# Mutating a minibinder against a bacterial MPN domain-containing protein

Target, MPN domain-containing protein: MAHKKEVIRISRGAIDLLLVEARANPNIECCGLLGGRDGLISAVLPAKNALQSAKAYEIASEELFALFRRTRAEALEHLGIYHSHPKGENSPSPLDLERAFYPDAAYLIISPDLNASHPVRAFRIVAGRARELPLEIV

Starting binder: MKKMTKKERIEQLKLDIEQAVKLFEKMIKNATEVAKNEVEDVGEPGALEKAFKLYKNAVKQFGKDLNFLLKQAKEIRKESA

The predicted pose of the binder on its target:
Amino acid sequence: MAHKKEVIRISRGAIDLLLVEARANPNIECCGLLGGRDGLISAVLPAKNALQSAKAYEIASEELFALFRRTRAEALEHLGIYHSHPKGENSPSPLDLERAFYPDAAYLIISPDLNASHPVRAFRIVAGRARELPLEIV
Amino acid sequence: MKKMTKKERIEQLKLDIEQAVKLFEKMIKNATEVAKNEVEDVGEPGALEKAFKLYKNAVKQFGKDLNFLLKQAKEIRKESA
């Protein structure tokens, strides 16, 4: 009985940072970790996409552990992970499901499209299946 | 930003090792849940293949993490006291 909440809470500031990063380079998926306290995502921890690809992302171990060290130093919980889809829809691809290593995390997928009605979408990905979660901007 | 002492770097490495193990355990647990879907949902084609790929990817990622952490340990060892 670990979780009963199905809403992902995120600060306006974090949303704004995600959109800026996703729009910065149309040829590369941006990616990183999401941190916060008390279930509120309030920190965006950008990582370099080691694949330099518009269709996939990977965070190399050196960068991943640097980000985990940062969360420890700032007393942040690791609440999620994000990446952008610079081309295509901001829902999980088959590759995203295959590489979803964080079943307890919120997966946020960002569209850089200025006209998207839902440019940031959140999912829980467990056992290779995604369930969309509502976002509440706090 | 202040420099970390050798003792502090060792403590950080210990925490990183614990984090790597925790991530690996979660990846294995997730892959096992996918494998169970094949058994419980006989109509779901390819679930066992998906689980095996998840296991393989988890082992590969853990190996990369351990290689990085070993490199860090060797760098700390080279530092004079």

All structures and binding effects here were computed, and none of the binders was made or measured.

## 1. Asn30Trp and Lys53Tyr

Predicted affinity fell with Asn30Trp and Lys53Tyr. Binder residue 30 traded a hydrogen bond to the target's Ala127 backbone for packing against Pro103 and Val126, while residue 53's salt bridge to target Glu98 became a hydrogen bond. Either mutation could have been responsible, and neither was kept.

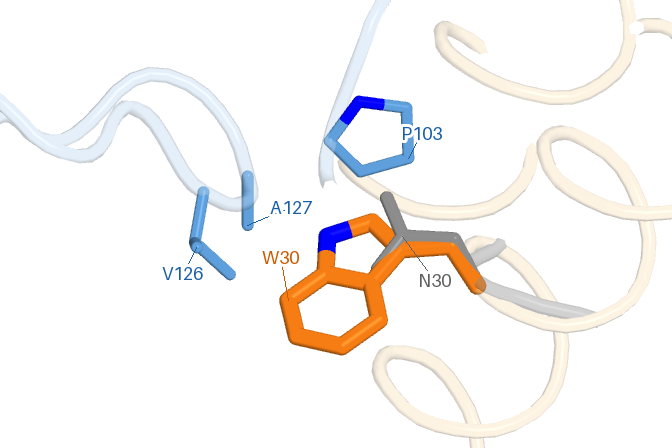
Asn30Trp near target Pro103, Val126 and Ala127 (blue), with the old side chain in gray, the new in orange, and the old binder overlaid on the new pose. Dashes in these pictures mark polar contacts in a single prediction; the description keeps to bonds found in a majority of the models.

## 2. Asn37Asp and Lys53Thr

Asn37Asp with Lys53Thr left predicted binding about the same, so the parent sequence stayed. Asp37 gained a salt bridge to target Arg129, while Thr53 still touched target Glu98 but could not pair with its charge. The gain and loss may have offset each other.

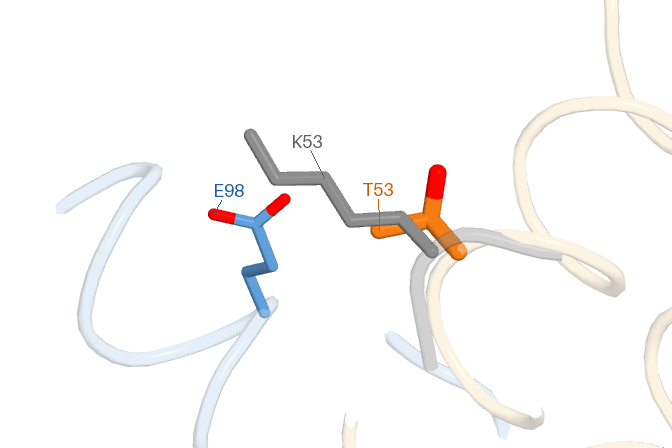
Lys53Thr beside target Glu98.

## 3. Gln12Glu and Lys50Met

The calculation favored Gln12Glu with Lys50Met, and this variant became the parent sequence. Glu12 turned a hydrogen bond to target Arg72 into a salt bridge. Lys50 had made no lasting contact, whereas Met50 lay against target Leu97, Glu98 and Gly128. Both charge pairing and nonpolar packing plausibly helped. Elsewhere, target Arg129 switched partners from binder Glu44 to Glu38.

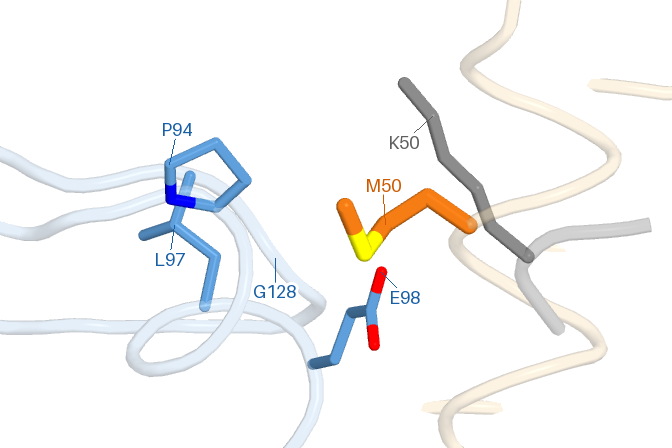
Lys50Met among target Pro94, Leu97, Glu98 and Gly128.

## 4. Glu38Tyr and Asn57Lys

Glu38Tyr and Asn57Lys were predicted to weaken binding and were dropped. Tyr38 gave up the salt bridge to target Arg129. Lys57 replaced a hydrogen bond to the target's Glu98 backbone with a salt bridge, but binder Lys53 lost its hold on that glutamate, suggesting that the lysines competed.

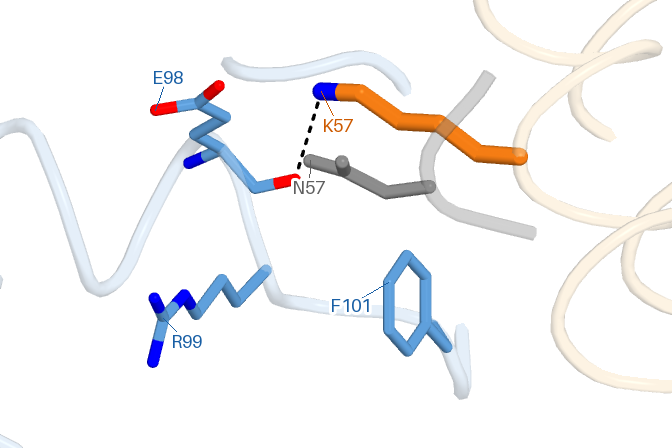
Asn57Lys with target Glu98, Arg99 and Phe101.

## 5. Asn30Phe and Asn57Tyr

With Asn30Phe and Asn57Tyr, predicted affinity fell sharply, and the parent sequence stood. Phe30 extended its packing from target Pro103 to Val126 and Ala127. Tyr57 stayed against target Phe101 but lost the hydrogen bond to the Glu98 backbone, and binder Met50 and Lys53 stopped packing against Glu98. The bulky rings may have disturbed the neighboring fit.

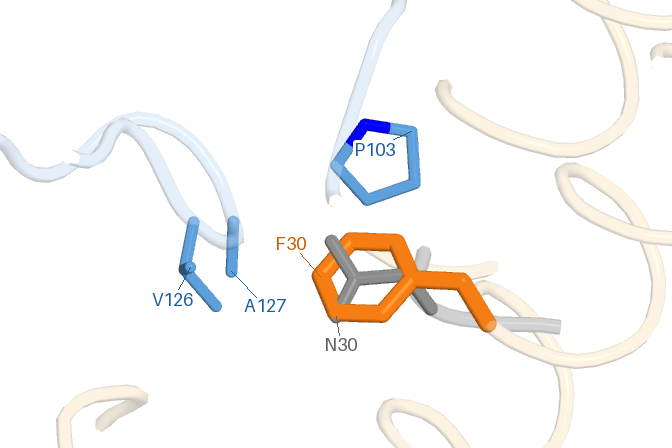
Asn30Phe near target Pro103, Val126 and Ala127.

## 6. Val34Ile and Asp65Asn

Val34Ile and Asp65Asn made little difference to predicted affinity and were not retained. Ile34 touched target Ala127 as valine had. Asn65 preserved the hydrogen bond to target Ser61 and the packing against target Phe65, so the aspartate's charge appeared unnecessary.

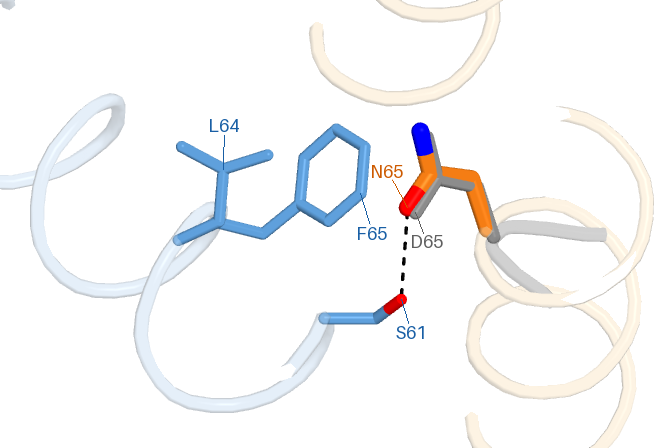
Asp65Asn beside target Ser61, Leu64 and Phe65.

## 7. Glu38Met and Leu69Asp

The variant carrying Glu38Met and Leu69Asp was predicted to bind far worse and was discarded. Met38 exchanged the salt bridge to target Arg129 for packing against it and Gly128, although binder Asp41 took over the charge pairing. Asp69 put a carboxylate where leucine had met target Phe65, probably a costly setting for a charge.

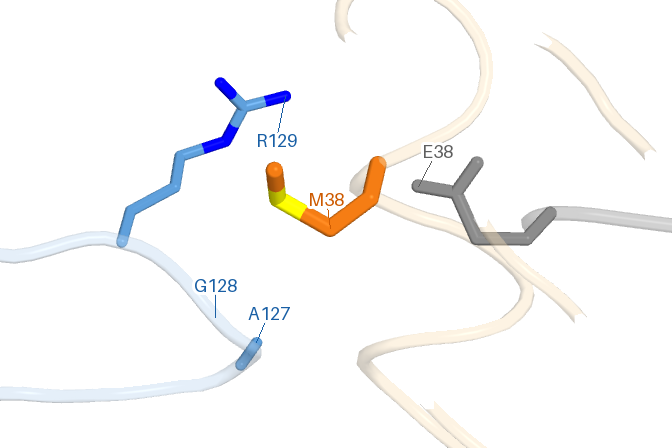
Glu38Met near target Ala127, Gly128 and Arg129, with the old binder overlaid on the new pose.

## 8. Lys53Phe and Leu69Tyr

Lys53Phe with Leu69Tyr was strongly disfavored by the calculation and set aside. In the parent sequence, Lys53 had paired with target Glu98 and Leu69 had rested against target Phe65. The variant could not be placed reliably on the target, so no new contacts could explain the result.

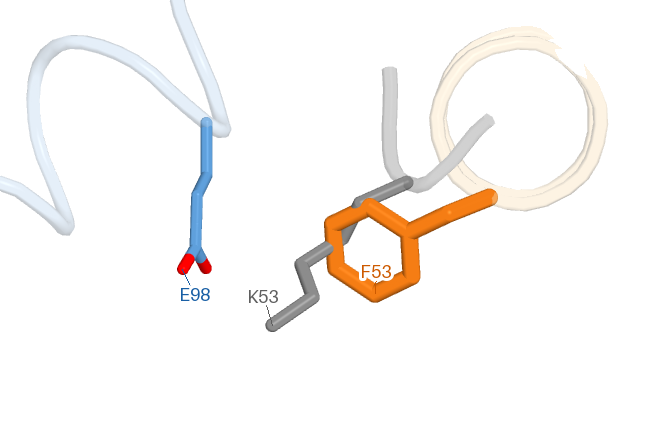
Lys53Phe near target Glu98, with the variant overlaid on the earlier design's pose.

## 9. Lys53Val and Ala58Asp

Predicted affinity held steady with Lys53Val and Ala58Asp, and neither was adopted. Val53 kept contact with target Glu98 without the salt bridge, and Asp58, like alanine, only grazed target Phe101. The Lys53 bridge again looked replaceable, though a new one between binder Asp41 and target Arg129 may have compensated.

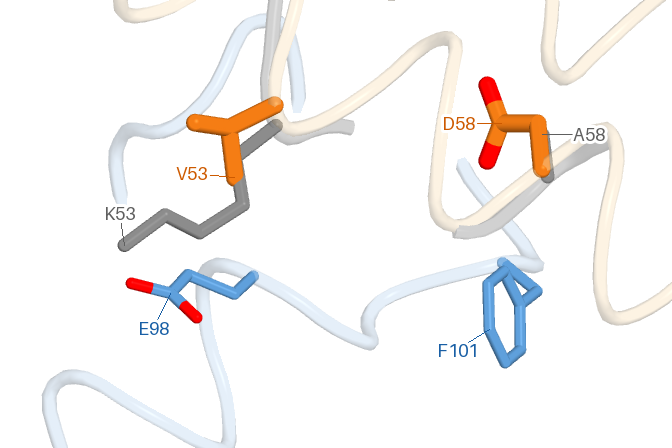
Lys53Val and Ala58Asp with target Glu98 and Phe101.

## 10. Met50Glu and Phe68Thr

Met50Glu and Phe68Thr were predicted to weaken binding greatly and were rejected. Glu50 lost methionine's packing against target Leu97 and Glu98 and scarcely reached Gly128. Binder Thr68 still met target Ser61 and Glu62, but no longer Phe65. Lost hydrophobic contact at either site was a likely cause.

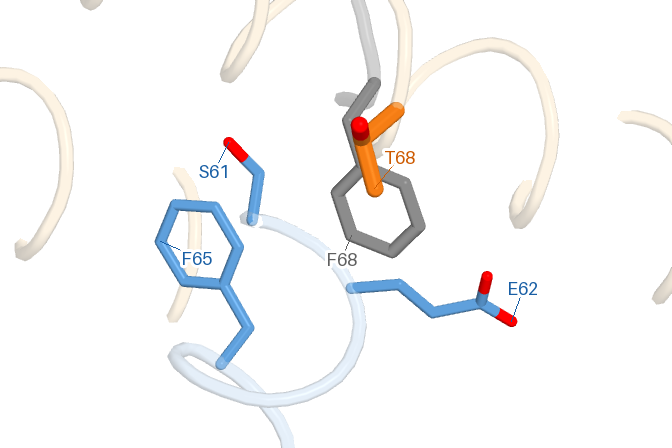
Binder Phe68Thr beside target Ser61, Glu62 and Phe65.

## 11. Leu15Phe and Asp65Asn

The calculation was largely indifferent to Leu15Phe with Asp65Asn, leaving the parent sequence in place. Phe15 reached beyond target Arg72 to the target's Phe68 and Arg69, while Asn65 kept aspartate's contacts. Binder Glu12 and Asp16 lost their bridges to Arg72, with Glu12 turning to Arg69, which may have cancelled any benefit from the ring.

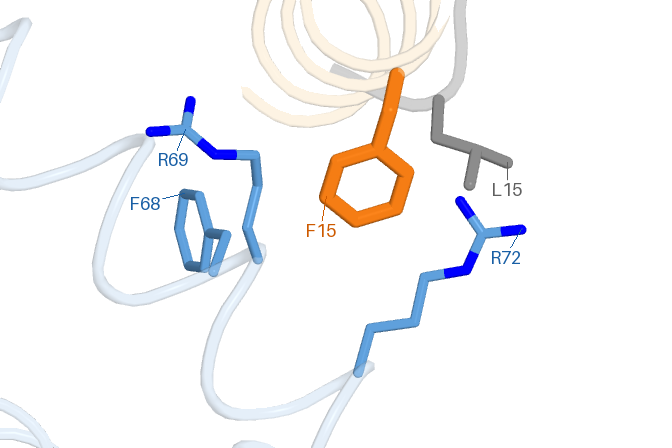
Leu15Phe among target Phe68, Arg69 and Arg72.

## 12. Leu54Ile and Ala58Leu

Leu54Ile and Ala58Leu barely moved predicted affinity and were not carried forward. Ile54 maintained contact with target Ala127, and the longer Leu58 reached target Phe101. Binder Asn57, however, lost its hydrogen bond to the target's Glu98 backbone, possibly balancing the added packing.

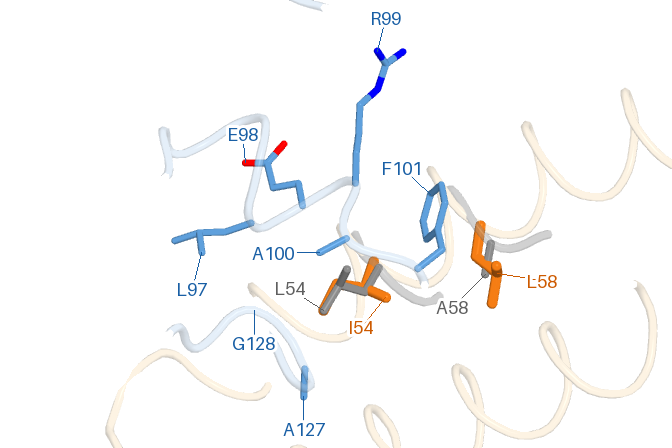
Leu54Ile and Ala58Leu with target Leu97 through Phe101, Ala127 and Gly128.

## 13. Leu23Gln and Asn57Lys

Combining Leu23Gln and Asn57Lys made predicted affinity fall steeply, so both were dropped. Gln23 gained a hydrogen bond to the target's Phe101 backbone but lost leucine's contact with target Phe68. Lys57 forfeited the bond to the target's Glu98 backbone and sat close to its Arg99. Poorer nonpolar packing and charge repulsion could each have contributed.

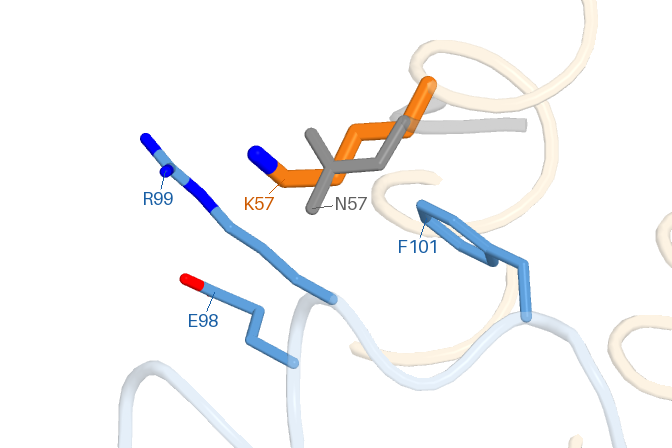
Asn57Lys near target Glu98, Arg99 and Phe101.

## 14. Asp16Ala and Met50Phe

Asp16Ala with Met50Phe was predicted to bind worse, and the parent sequence remained. Ala16 still touched target Phe65 but surrendered the salt bridges to Arg69 and Arg72. Phe50 met the same target residues as methionine, making the missing acid the likelier, though unproven, cause.

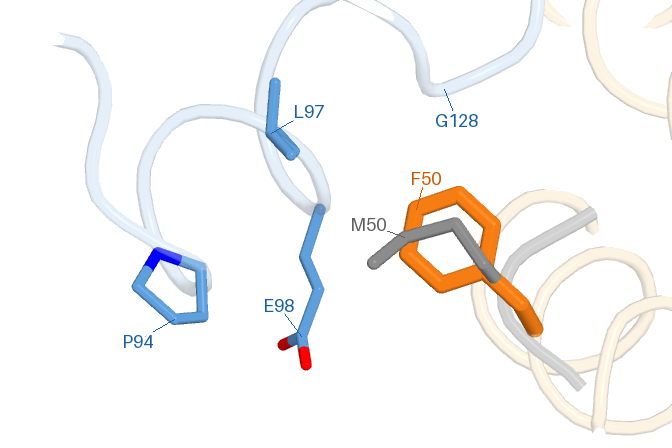
Met50Phe among target Pro94, Leu97, Glu98 and Gly128.

## 15. Asp65Tyr

Asp65Tyr alone was predicted to strengthen binding and entered the parent sequence. Binder Tyr65 gave up the hydrogen bond to target Ser61 and packed against target Leu64 as well as Phe65. Since both asparagine variants had been neutral, the gain probably came from covering this hydrophobic patch with a ring, beyond simply removing a charge.

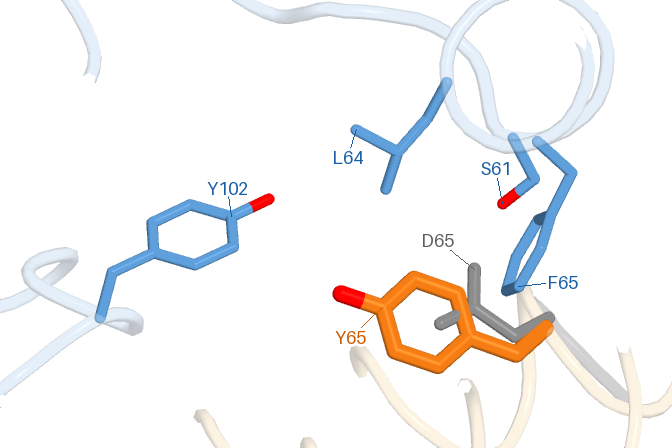
Asp65Tyr with target Ser61, Leu64, Phe65 and Tyr102.

## 16. Gln19Arg and Val34Ala

Predicted affinity rose with Gln19Arg and Val34Ala, and both joined the parent sequence. Arg19 kept glutamine's packing against target Phe65 and Phe68, despite lying near the like-charged Arg72. Ala34 still touched target Ala127, which binder Glu33 and Leu54 now also reached. The smaller side chain may have allowed a closer fit, but the contacts did not settle which mutation helped.

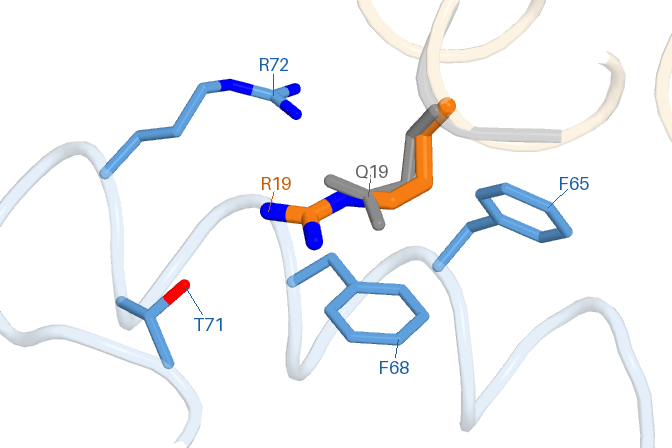
Gln19Arg near target Phe65, Phe68, Thr71 and Arg72.

## 17. Asn30Lys

Asn30Lys was predicted to bind about as well as the parent sequence and was not kept. Lys30 stayed against target Pro103, added Val126 and lost the hydrogen bond to the Ala127 backbone. That bond therefore seemed exchangeable for packing by a flexible side chain.

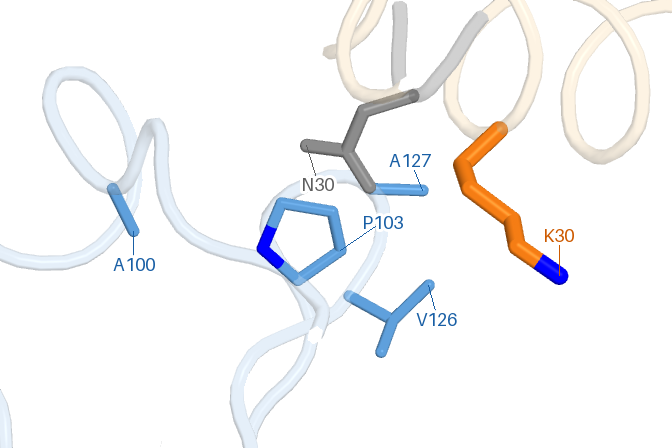
Asn30Lys with target Ala100, Pro103, Val126 and Ala127.

## 18. Lys26Tyr

The calculation disfavored Lys26Tyr, so lysine stayed. Lys26 had formed a salt bridge with target Asp104, whereas tyrosine only brushed that residue and Pro103. The ring apparently offered too little to replace the charge pair.

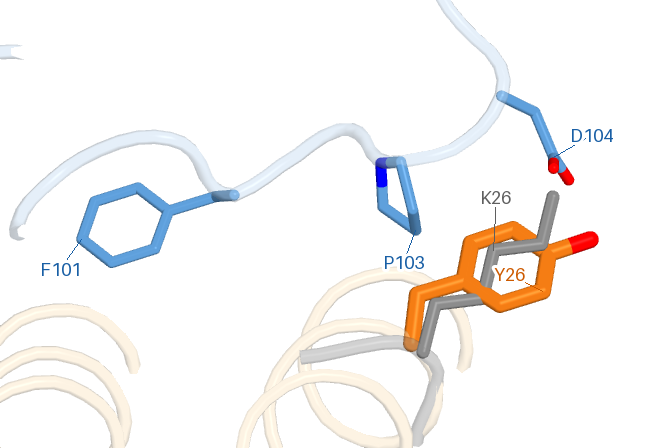
Lys26Tyr beside target Phe101, Pro103 and Asp104.

## The resulting design and the target's preferences

The best design carried Gln12Glu, Gln19Arg, Val34Ala, Lys50Met and Asp65Tyr. It was predicted to bind far better than the starting binder, with a confidently modelled interface.

Final binder: MKKMTKKERIEELKLDIERAVKLFEKMIKNATEAAKNEVEDVGEPGALEMAFKLYKNAVKQFGKYLNFLLKQAKEIRKESA

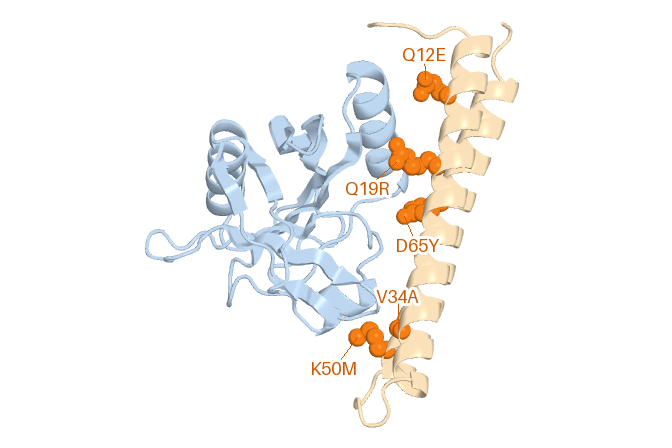
The final complex, with the target in pale blue, the binder in pale orange and the side chains that differ from the start as orange spheres.

The predictions favored hydrophobic cover for the target's Leu64, Phe65 and Phe68, supplied by aromatic residues at binder positions 65 and 68 and leucine at 23. Tyr65 was the only gain traced to a single mutation. Around target Glu98, Phe101 and Ala127, the favored design placed nonpolar Met27, Met50 and Leu54, a small Ala34, and Asn57 bonded to the Glu98 backbone.

The predictions also favored complementary charges: acids at binder positions 12 and 16 facing target Arg72 and Arg69, lysine at 26 for target Asp104, and an acid within reach of target Arg129, finally Asp41 and Glu44.

They argued against losing the charge at binder position 26 or 16, placing polar residues at 23, 68 or 69 or an acid at 50, replacing Asn57, and adding aromatic rings at 30 or 53. Apart from Lys26Tyr, these cautions came from paired mutations, so each position's share remained uncertain.